Interviewer: What is the target?

Designer: A molecular chaperone from Salinisphaera, a small heat shock protein, or possibly one domain of it. The site combines a helix, several strands and nearby loops, and a 70-residue minibinder meets it with two helices. Every structure and effect here is predicted, with no input from binding measurements.

Interviewer: The target sequence is: MADNRKTPKPRHNPFRGFLDVMSEMSRAQEQWMKGGGKVSGSGRTHAGAYVPPADIFAIGQDLIVRCEVPGVRSEDVSVTVASSVLTISGRRSSELNEDEVLYYTRERVYGEFRRAMILPNGVDESDINATVRNGLLEIRVSGGAAAKPHAISVVDQNED

The starting binder is: SEDLRRRIQLRRDHLAEAQGKMAETERQMKTAGGKRREELRELYLDLEDIARQVREVIAMLEAMLAAAEQ

The two are predicted to dock like this:
């Protein structure tokens, strides 16, 4: 019996467009690099803030964002929603005096961080809860993964 | 291939969505002042970052499509 290699199945994703972009970016970068192409740098935001790694997934009707913020306290993180854009921002401070350090390997990223994504319309601040524990920021968007009809009824009438 | 074309079109739709939100944010900034205007400016810049990421994906997909059609 030949074992088939299944392609990863797409997860249901209420942020289909945005999550597809991030997943597509990873796949495209991998495919492009296999063909000898080069990819741009680490993905910095405006003002040079770094983008913390995150997983985005659904549990039931809720959308969950888990973002790596090691060493960051809850008071140093801001989570906001405006016009359907969820923004995570903050600052990750190094405890080391950089003037006295000789690095042999330097892979950890410090400084201001920021990550933004577009949410489905209709999500407001009351639907969102955020916690930080053990360097992991978890944002739960209540109802953010609910299946909503995509089709919108078009009324061919004058209003008012 | 048709798969790449579908993926490119989807990302163009996402780019249009981000650009639409940018235009709306810019309009709101015209009537806002103080702290609210600064909040809207940060939102605009976040949308710009998203749009840039989408454009990068589109560019990579278009390069792959061009290579596949050679």
């Amino acid at each position: 019996m030949a074992d088939n290699r299944k392609t990863p199945k797409p997860r249901h994703n209420p942020f289909r467009g945005f999550l597809d972009v991030m997943s597509e970016m990873s796949r495209a970068q991998e495919q492009w690099m296999k063909g000898g192409g080069k990819v741009s740098g680490s993905g910095r935001t405006h003002a040079g803030a770094y983008v913390p790694p995150a997983d985005i997934f659904a549990i039931g009707q809720d959308l969950i964002v888990r973002c790596e913020v090691p060493g960051v306290r809850s008071e140093d993180v801001s989570v906001t929603v405006a016009s359907s854009v969820l923004t995570i921002s903050g600052r990750r401070s190094s405890e080391l005096n950089e003037d006295e350090v000789l690095y042999y390997t330097r892979e950890r990223v410090y400084g201001e961080f920021r990550r933004a994504m577009i949410l489905p319309n209709g999500v407001d601040e009351s639907d969102i809860n955020a916690t930080v524990r053990n360097g992991l920021l978890e944002i739960r968007v209540s109802g953010g993964a609910a299946a909503k009809p995509h089709a919108i009824s078009v009324v061919d009438q004058n209003e008012d | 291939s048709e798969d790449l074309r579908r993926r490119i079109q989807l990302r163009r739709d996402h780019l249009a969505e981000a650009q639409g939100k940018m235009a709306e944010t810019e309009r709101q900034m015209k009537t806002a002042g103080g702290k609210r205007r600064e909040e809207l400016r940060e939102l605009y810049l976040d949308l710009e970052d998203i749009a840039r990421q989408v454009r990068e994906v589109i560019a990579m997909l278009e390069a792959m499509l061009a290579a596949a059609e050679q």

The first trial changes the binder's A to I at position 18 and A to V at position 63. What happens?

Designer: It is an equivalent predicted binder. I18, in the first helix, meets target I118 more fully, while V63, in the second, rests on target W32 as alanine does. The parent sequence, meaning the best design so far, stays.

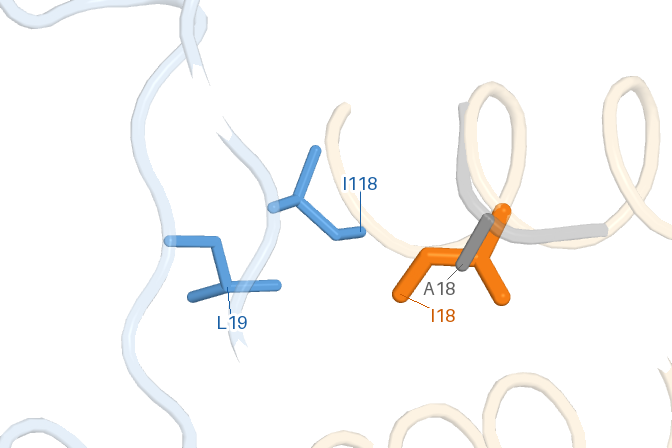
A18I near target L19 and I118, with the old side chain gray, the new one orange and target residues blue. In every panel, a dashed line is a polar contact in that particular model; the discussion ignores those that don't recur across predictions.

Interviewer: What about R to Y at position 7?

Designer: It performs about the same in silico and is not kept. Arginine grazes target Q31, whereas tyrosine lies against target E24.

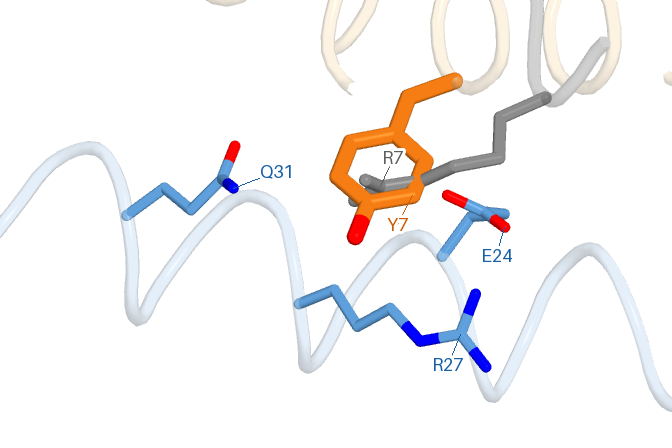
R7Y with target E24, R27 and Q31.

Interviewer: And V to K at position 54?

Designer: The model finds it about as likely to bind, so valine stays. Lysine loosens the contact with target V21 and the binder shifts, suggesting that this contact is dispensable.

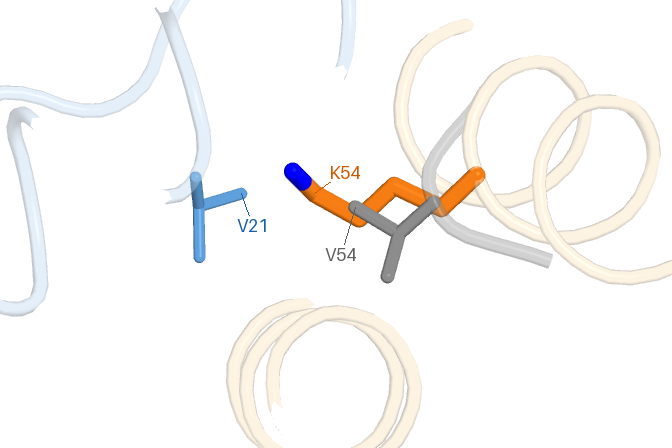
V54K with target V21.

Interviewer: What comes of R to L at position 11 with L to K at position 61?

Designer: This is a far better predicted binder and becomes the parent sequence. L11 retains arginine's contact with target E24 and adds nonpolar L19. Position 61, previously without a steady partner, now brushes target E24, A28 and Q31, and binder H14 gains target I118. Extra hydrophobic burial and a positive charge near E24 may both help, but neither mutation is isolated.

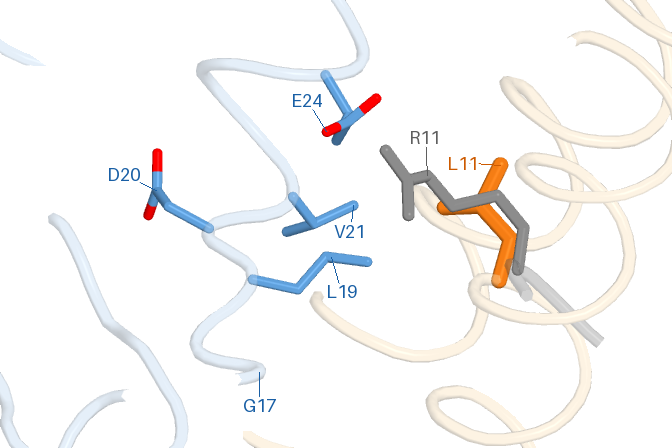
R11L with target G17, L19, D20, V21 and E24.

Interviewer: Next is L to I at position 43.

Designer: Predicted binding is essentially unchanged, and leucine stays. Both isomers offer a nonpolar surface to target A82 and V85, with isoleucine also reaching S83.

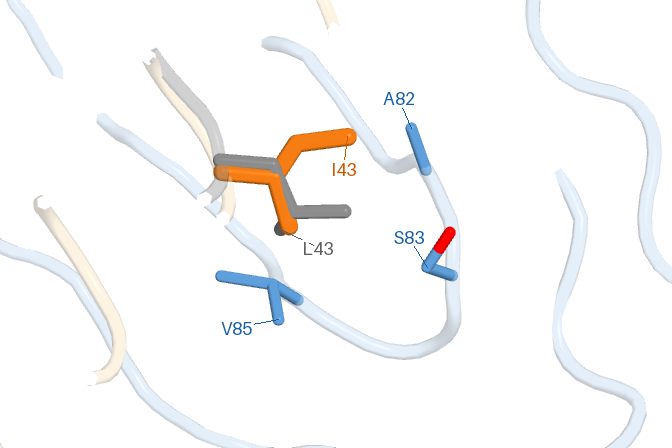
L43I with target A82, S83 and V85.

Interviewer: How does M to S at position 64 fare?

Designer: It outperforms the parent sequence in silico and is carried forward. Methionine lies against target A28, Q31 and W32, while serine only skims Q31, so local contacts don't explain the gain. The smaller residue may let the binder settle differently: its R7 gains target E24, and its L10 gains target D20 and V21, though other contacts go.

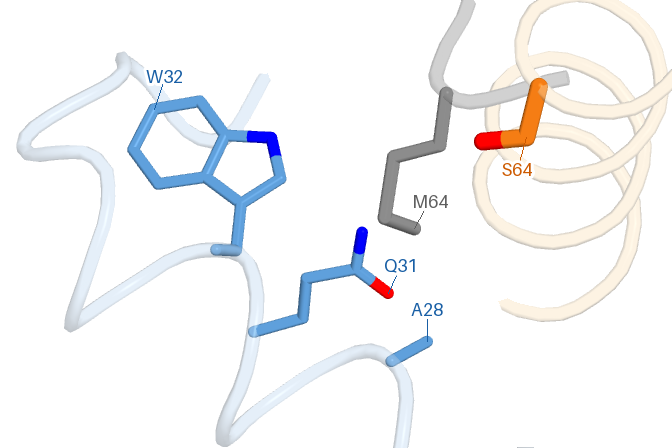
M64S with target A28, Q31 and W32.

Interviewer: And K to L at position 21?

Designer: It is a comparable predicted binder and is not adopted. Leucine gives up lysine's hydrogen bond to the target's S83 backbone but still covers I118. That hydrogen bond seems optional.

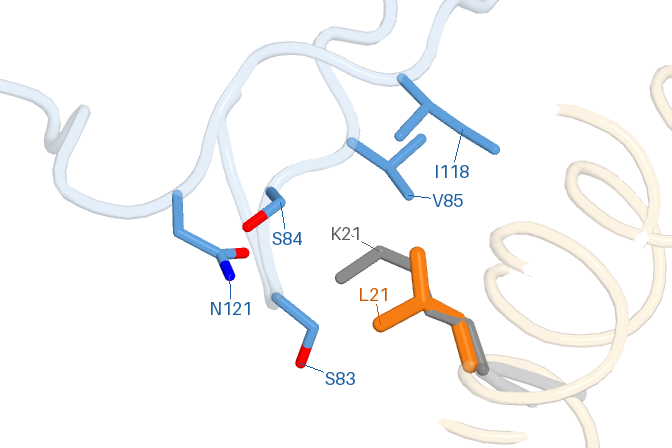
K21L with target S83, S84, V85, I118 and N121.

Interviewer: What does E to D at position 56 do?

Designer: It makes little difference in silico, so glutamate remains. The shorter acid trades faint contact with the target loop at V39, S40 and G41 for contact with W32.

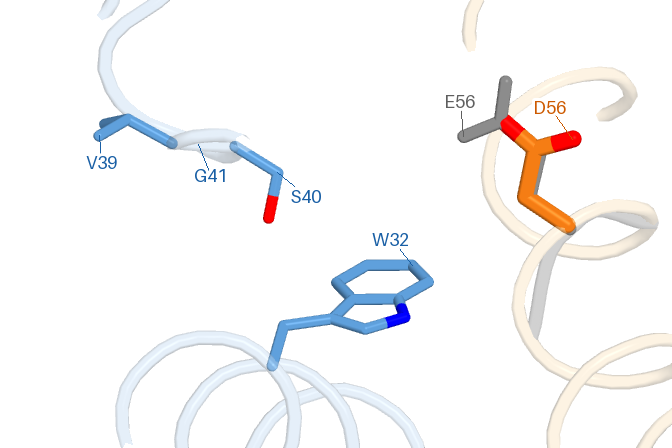
E56D with target W32, V39, S40 and G41.

Interviewer: What about Q to L at position 53?

Designer: By the model it is more likely to bind, and it becomes the parent sequence. Glutamine hardly reaches target M25, whereas leucine nestles against M25 and W32. Those large nonpolar side chains probably favor a hydrophobic partner over a polar amide. Binder R6 and R7 also gain salt bridges to target D20.

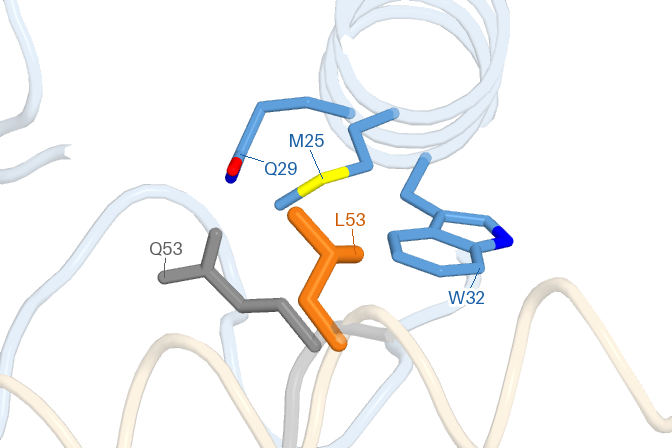
Q53L with target M25, Q29 and W32.

Interviewer: Now D to S at position 46, with I to L at position 50.

Designer: The pair underperforms badly in silico and is dropped. Serine keeps aspartate's hydrogen bond to target T87 but loses the salt bridge to R114. Both positions lose target A116, although L50 still meets M117 and I118. The missing charge, the altered fit against the strand, or both could be responsible.

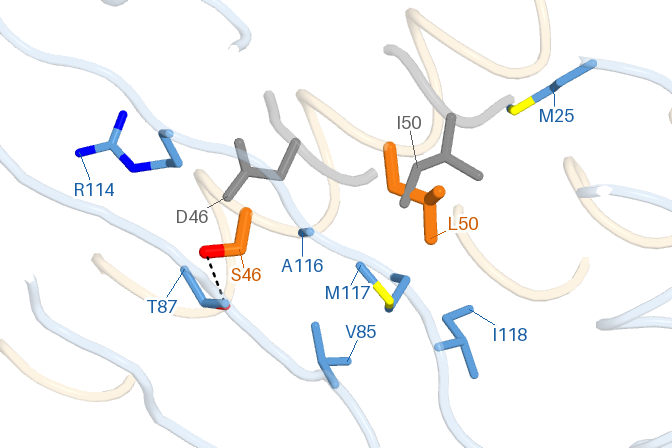
D46S and I50L with target M25, V85, T87, R114, A116, M117 and I118.

Interviewer: And R to S at position 7?

Designer: It is about as likely to bind, by the model, and arginine stays. Serine forfeits the salt bridges to target D20 and E24. Such pairs may contribute little when water competes for the charges.

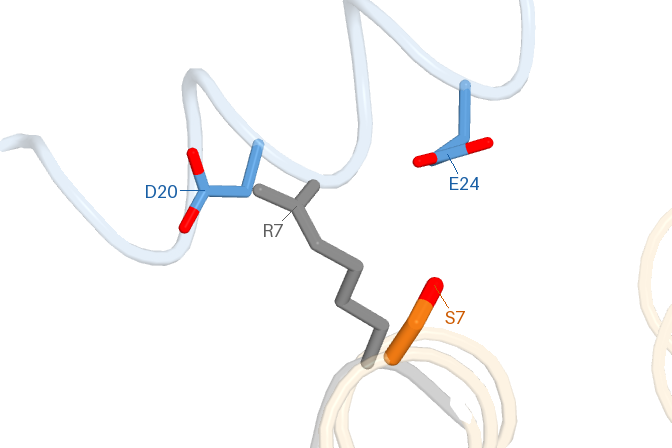
R7S with target D20 and E24.

Interviewer: What follows from D to T at position 46 and D to Q at position 49?

Designer: A poorer predicted binder, which is set aside. T46 hydrogen-bonds to target R114 but cannot form a salt bridge. Q49 loses aspartate's contact with target T45 and its hydrogen bonds to the side chain and backbone of H46. The binder shifts, perhaps because these acids anchor it, though their roles can't be separated.

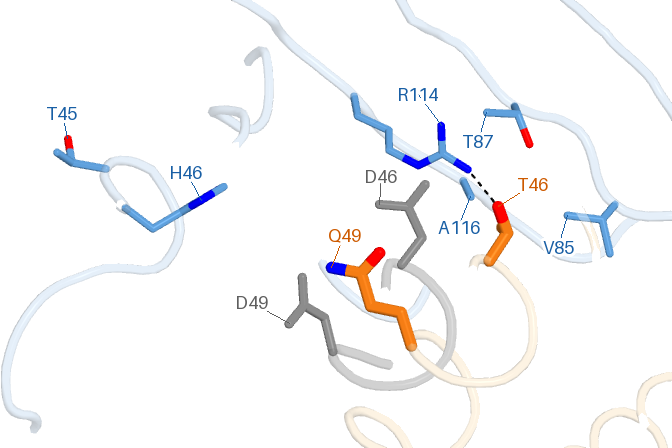
D46T and D49Q with target T45, H46, V85, T87, R114 and A116.

Interviewer: How about R to D at position 6 with I to F at position 50?

Designer: The model makes this much less likely to bind, so neither is kept. Position 6 escapes the like charge of target R16 but loses its salt bridge to D20. F50 reaches target M22 and M25 while leaving A116. The ring may be too bulky, but the charge reversal could also be at fault.

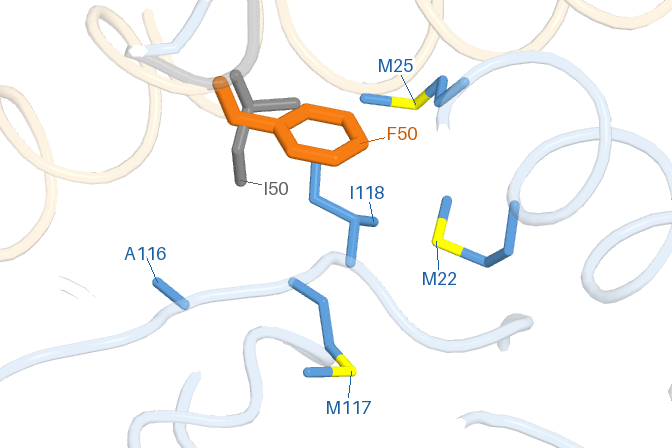
I50F with target M22, M25, A116, M117 and I118.

Interviewer: And E to L at position 17 with V to I at position 57?

Designer: Together they roughly match the parent sequence in silico, and it stays. L17 touches target I118 as glutamate does. I57 sits more snugly against target E24, M25 and A28, without an evident net benefit.

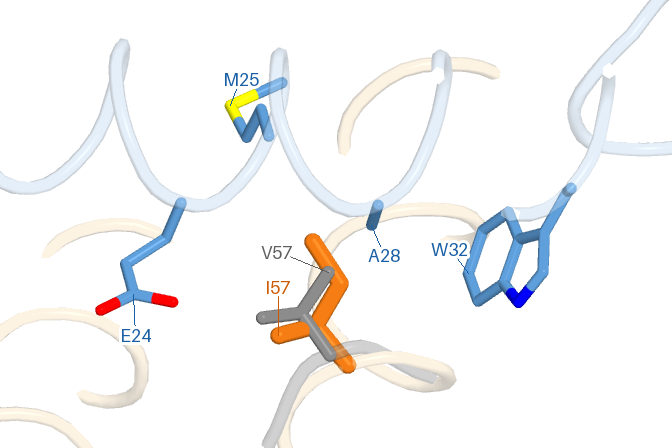
V57I with target E24, M25, A28 and W32.

Interviewer: What happens with H to I at position 14?

Designer: It is a far poorer predicted binder and is discarded. Histidine bridges target V21 and M22 in the helix and I118 in the strand; isoleucine meets F15 instead. Binder E17, K21 and L47 all lose target I118 too. The flat ring seems to organize this cluster in a way the branched chain doesn't.

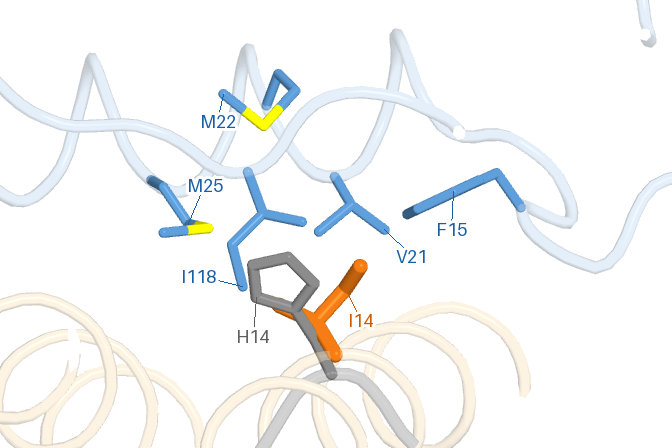
H14I with target F15, V21, M22, M25 and I118.

Interviewer: Then E to S at position 17 with L to K at position 43?

Designer: This underperforms by a wide margin in silico, leaving the parent sequence in place. S17 loses target I118. K43 replaces leucine's nonpolar contact with target V85 with hydrogen bonds to T80, T87 and the V85 backbone, and the binder moves. Those bonds may not repay the cost of burying a charge, though the shortened residue 17 may matter too.

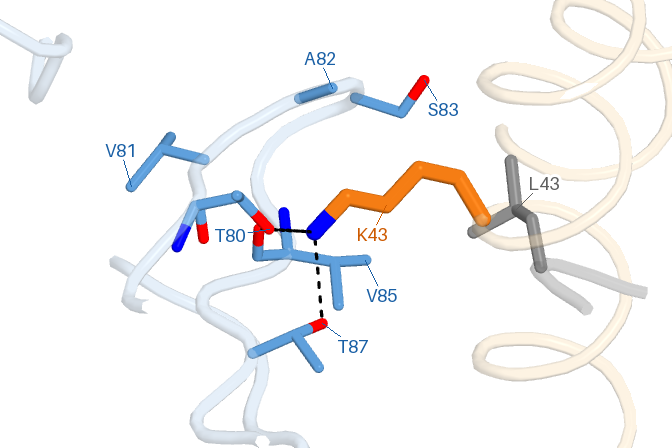
L43K with target T80, V81, A82, S83, V85 and T87.

Interviewer: What about L to V at position 43 with V to P at position 57?

Designer: That design is less likely to bind, by the model, and is not retained. V43 still meets target V85. P57 rests on target A28, losing valine's light touch on E24 and M25. Proline lacks the backbone hydrogen a helix needs, making it a plausible cause, but the smaller residue 43 could contribute.

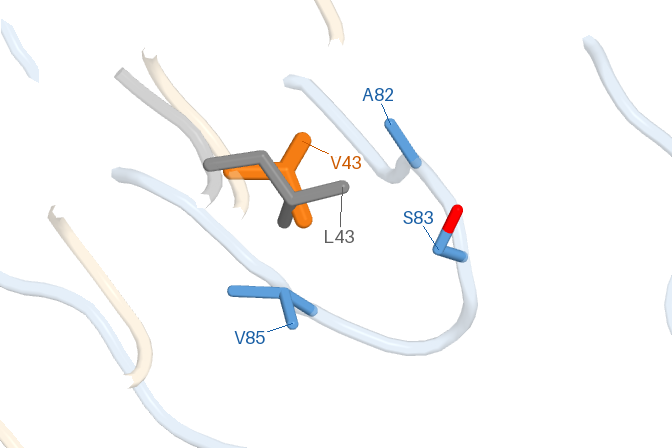
L43V with target A82, S83 and V85.

Interviewer: And K to E at position 21?

Designer: It is a much poorer predicted binder, so lysine stays. Glutamate loses both the hydrogen bond to target S83 and the contact with I118. Since leucine is tolerated without that bond, the likelier problem is uncovering I118 or putting a negative charge here.

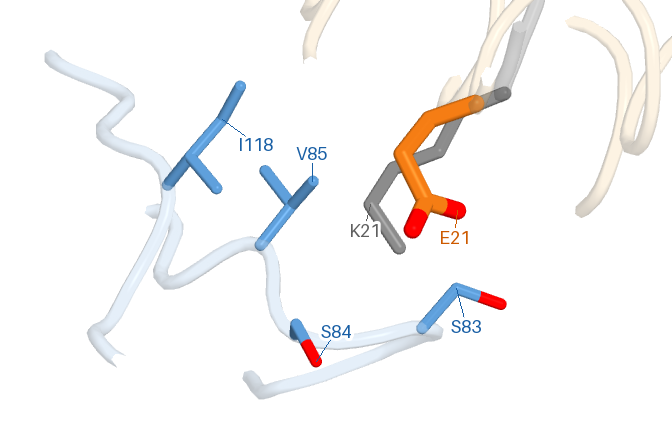
K21E with target S83, S84, V85 and I118.

Interviewer: What does R to K at position 7 give?

Designer: Much the same performance in silico, and arginine remains. Lysine keeps the salt bridge to target E24 but not D20. As with tyrosine and serine, the position appears permissive.

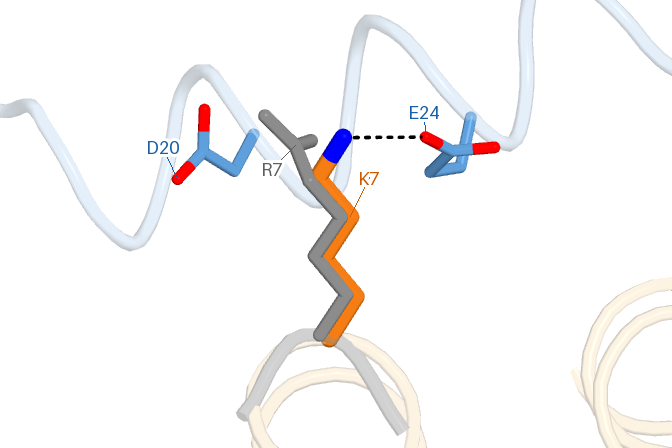
R7K with target D20 and E24.

Interviewer: Which design is best overall?

Designer: The one with R to L at position 11, Q to L at position 53, L to K at position 61 and M to S at position 64. It is a far better predicted binder than the start, with a confidently modelled interface in which K61 forms a salt bridge to target E24.

Its sequence is: SEDLRRRIQLLRDHLAEAQGKMAETERQMKTAGGKRREELRELYLDLEDIARLVREVIAMKEASLAAAEQ

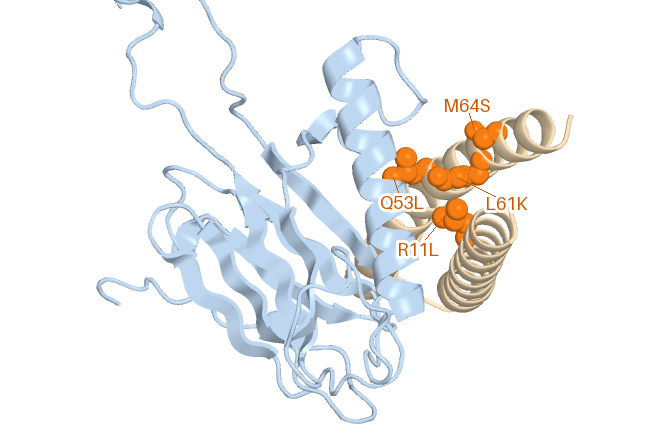
The final complex, with the target pale blue, the binder pale orange and side chains that differ from the start as orange spheres.

Interviewer: So what does this target want from a binder?

Designer: The predictions favor covering its hydrophobic surface: histidine at binder position 14 against target V21, M22 and I118, lysine or leucine at 21 beside I118, and leucine at 53 against M25 and W32. They also favor leucine or isoleucine at 43 against target V85, and a small serine over methionine at 64.

Evidence from paired mutations is less direct. It supports L11 with K61 near target E24, isoleucine at 50 along the target strand, and aspartates at 46 and 49 facing target R114 and H46. Position 7 can vary.

The predictions argue against isoleucine at 14 and glutamate at 21 and, more tentatively, against lysine at 43, proline at 57, and replacing the binder's D46, D49 or I50.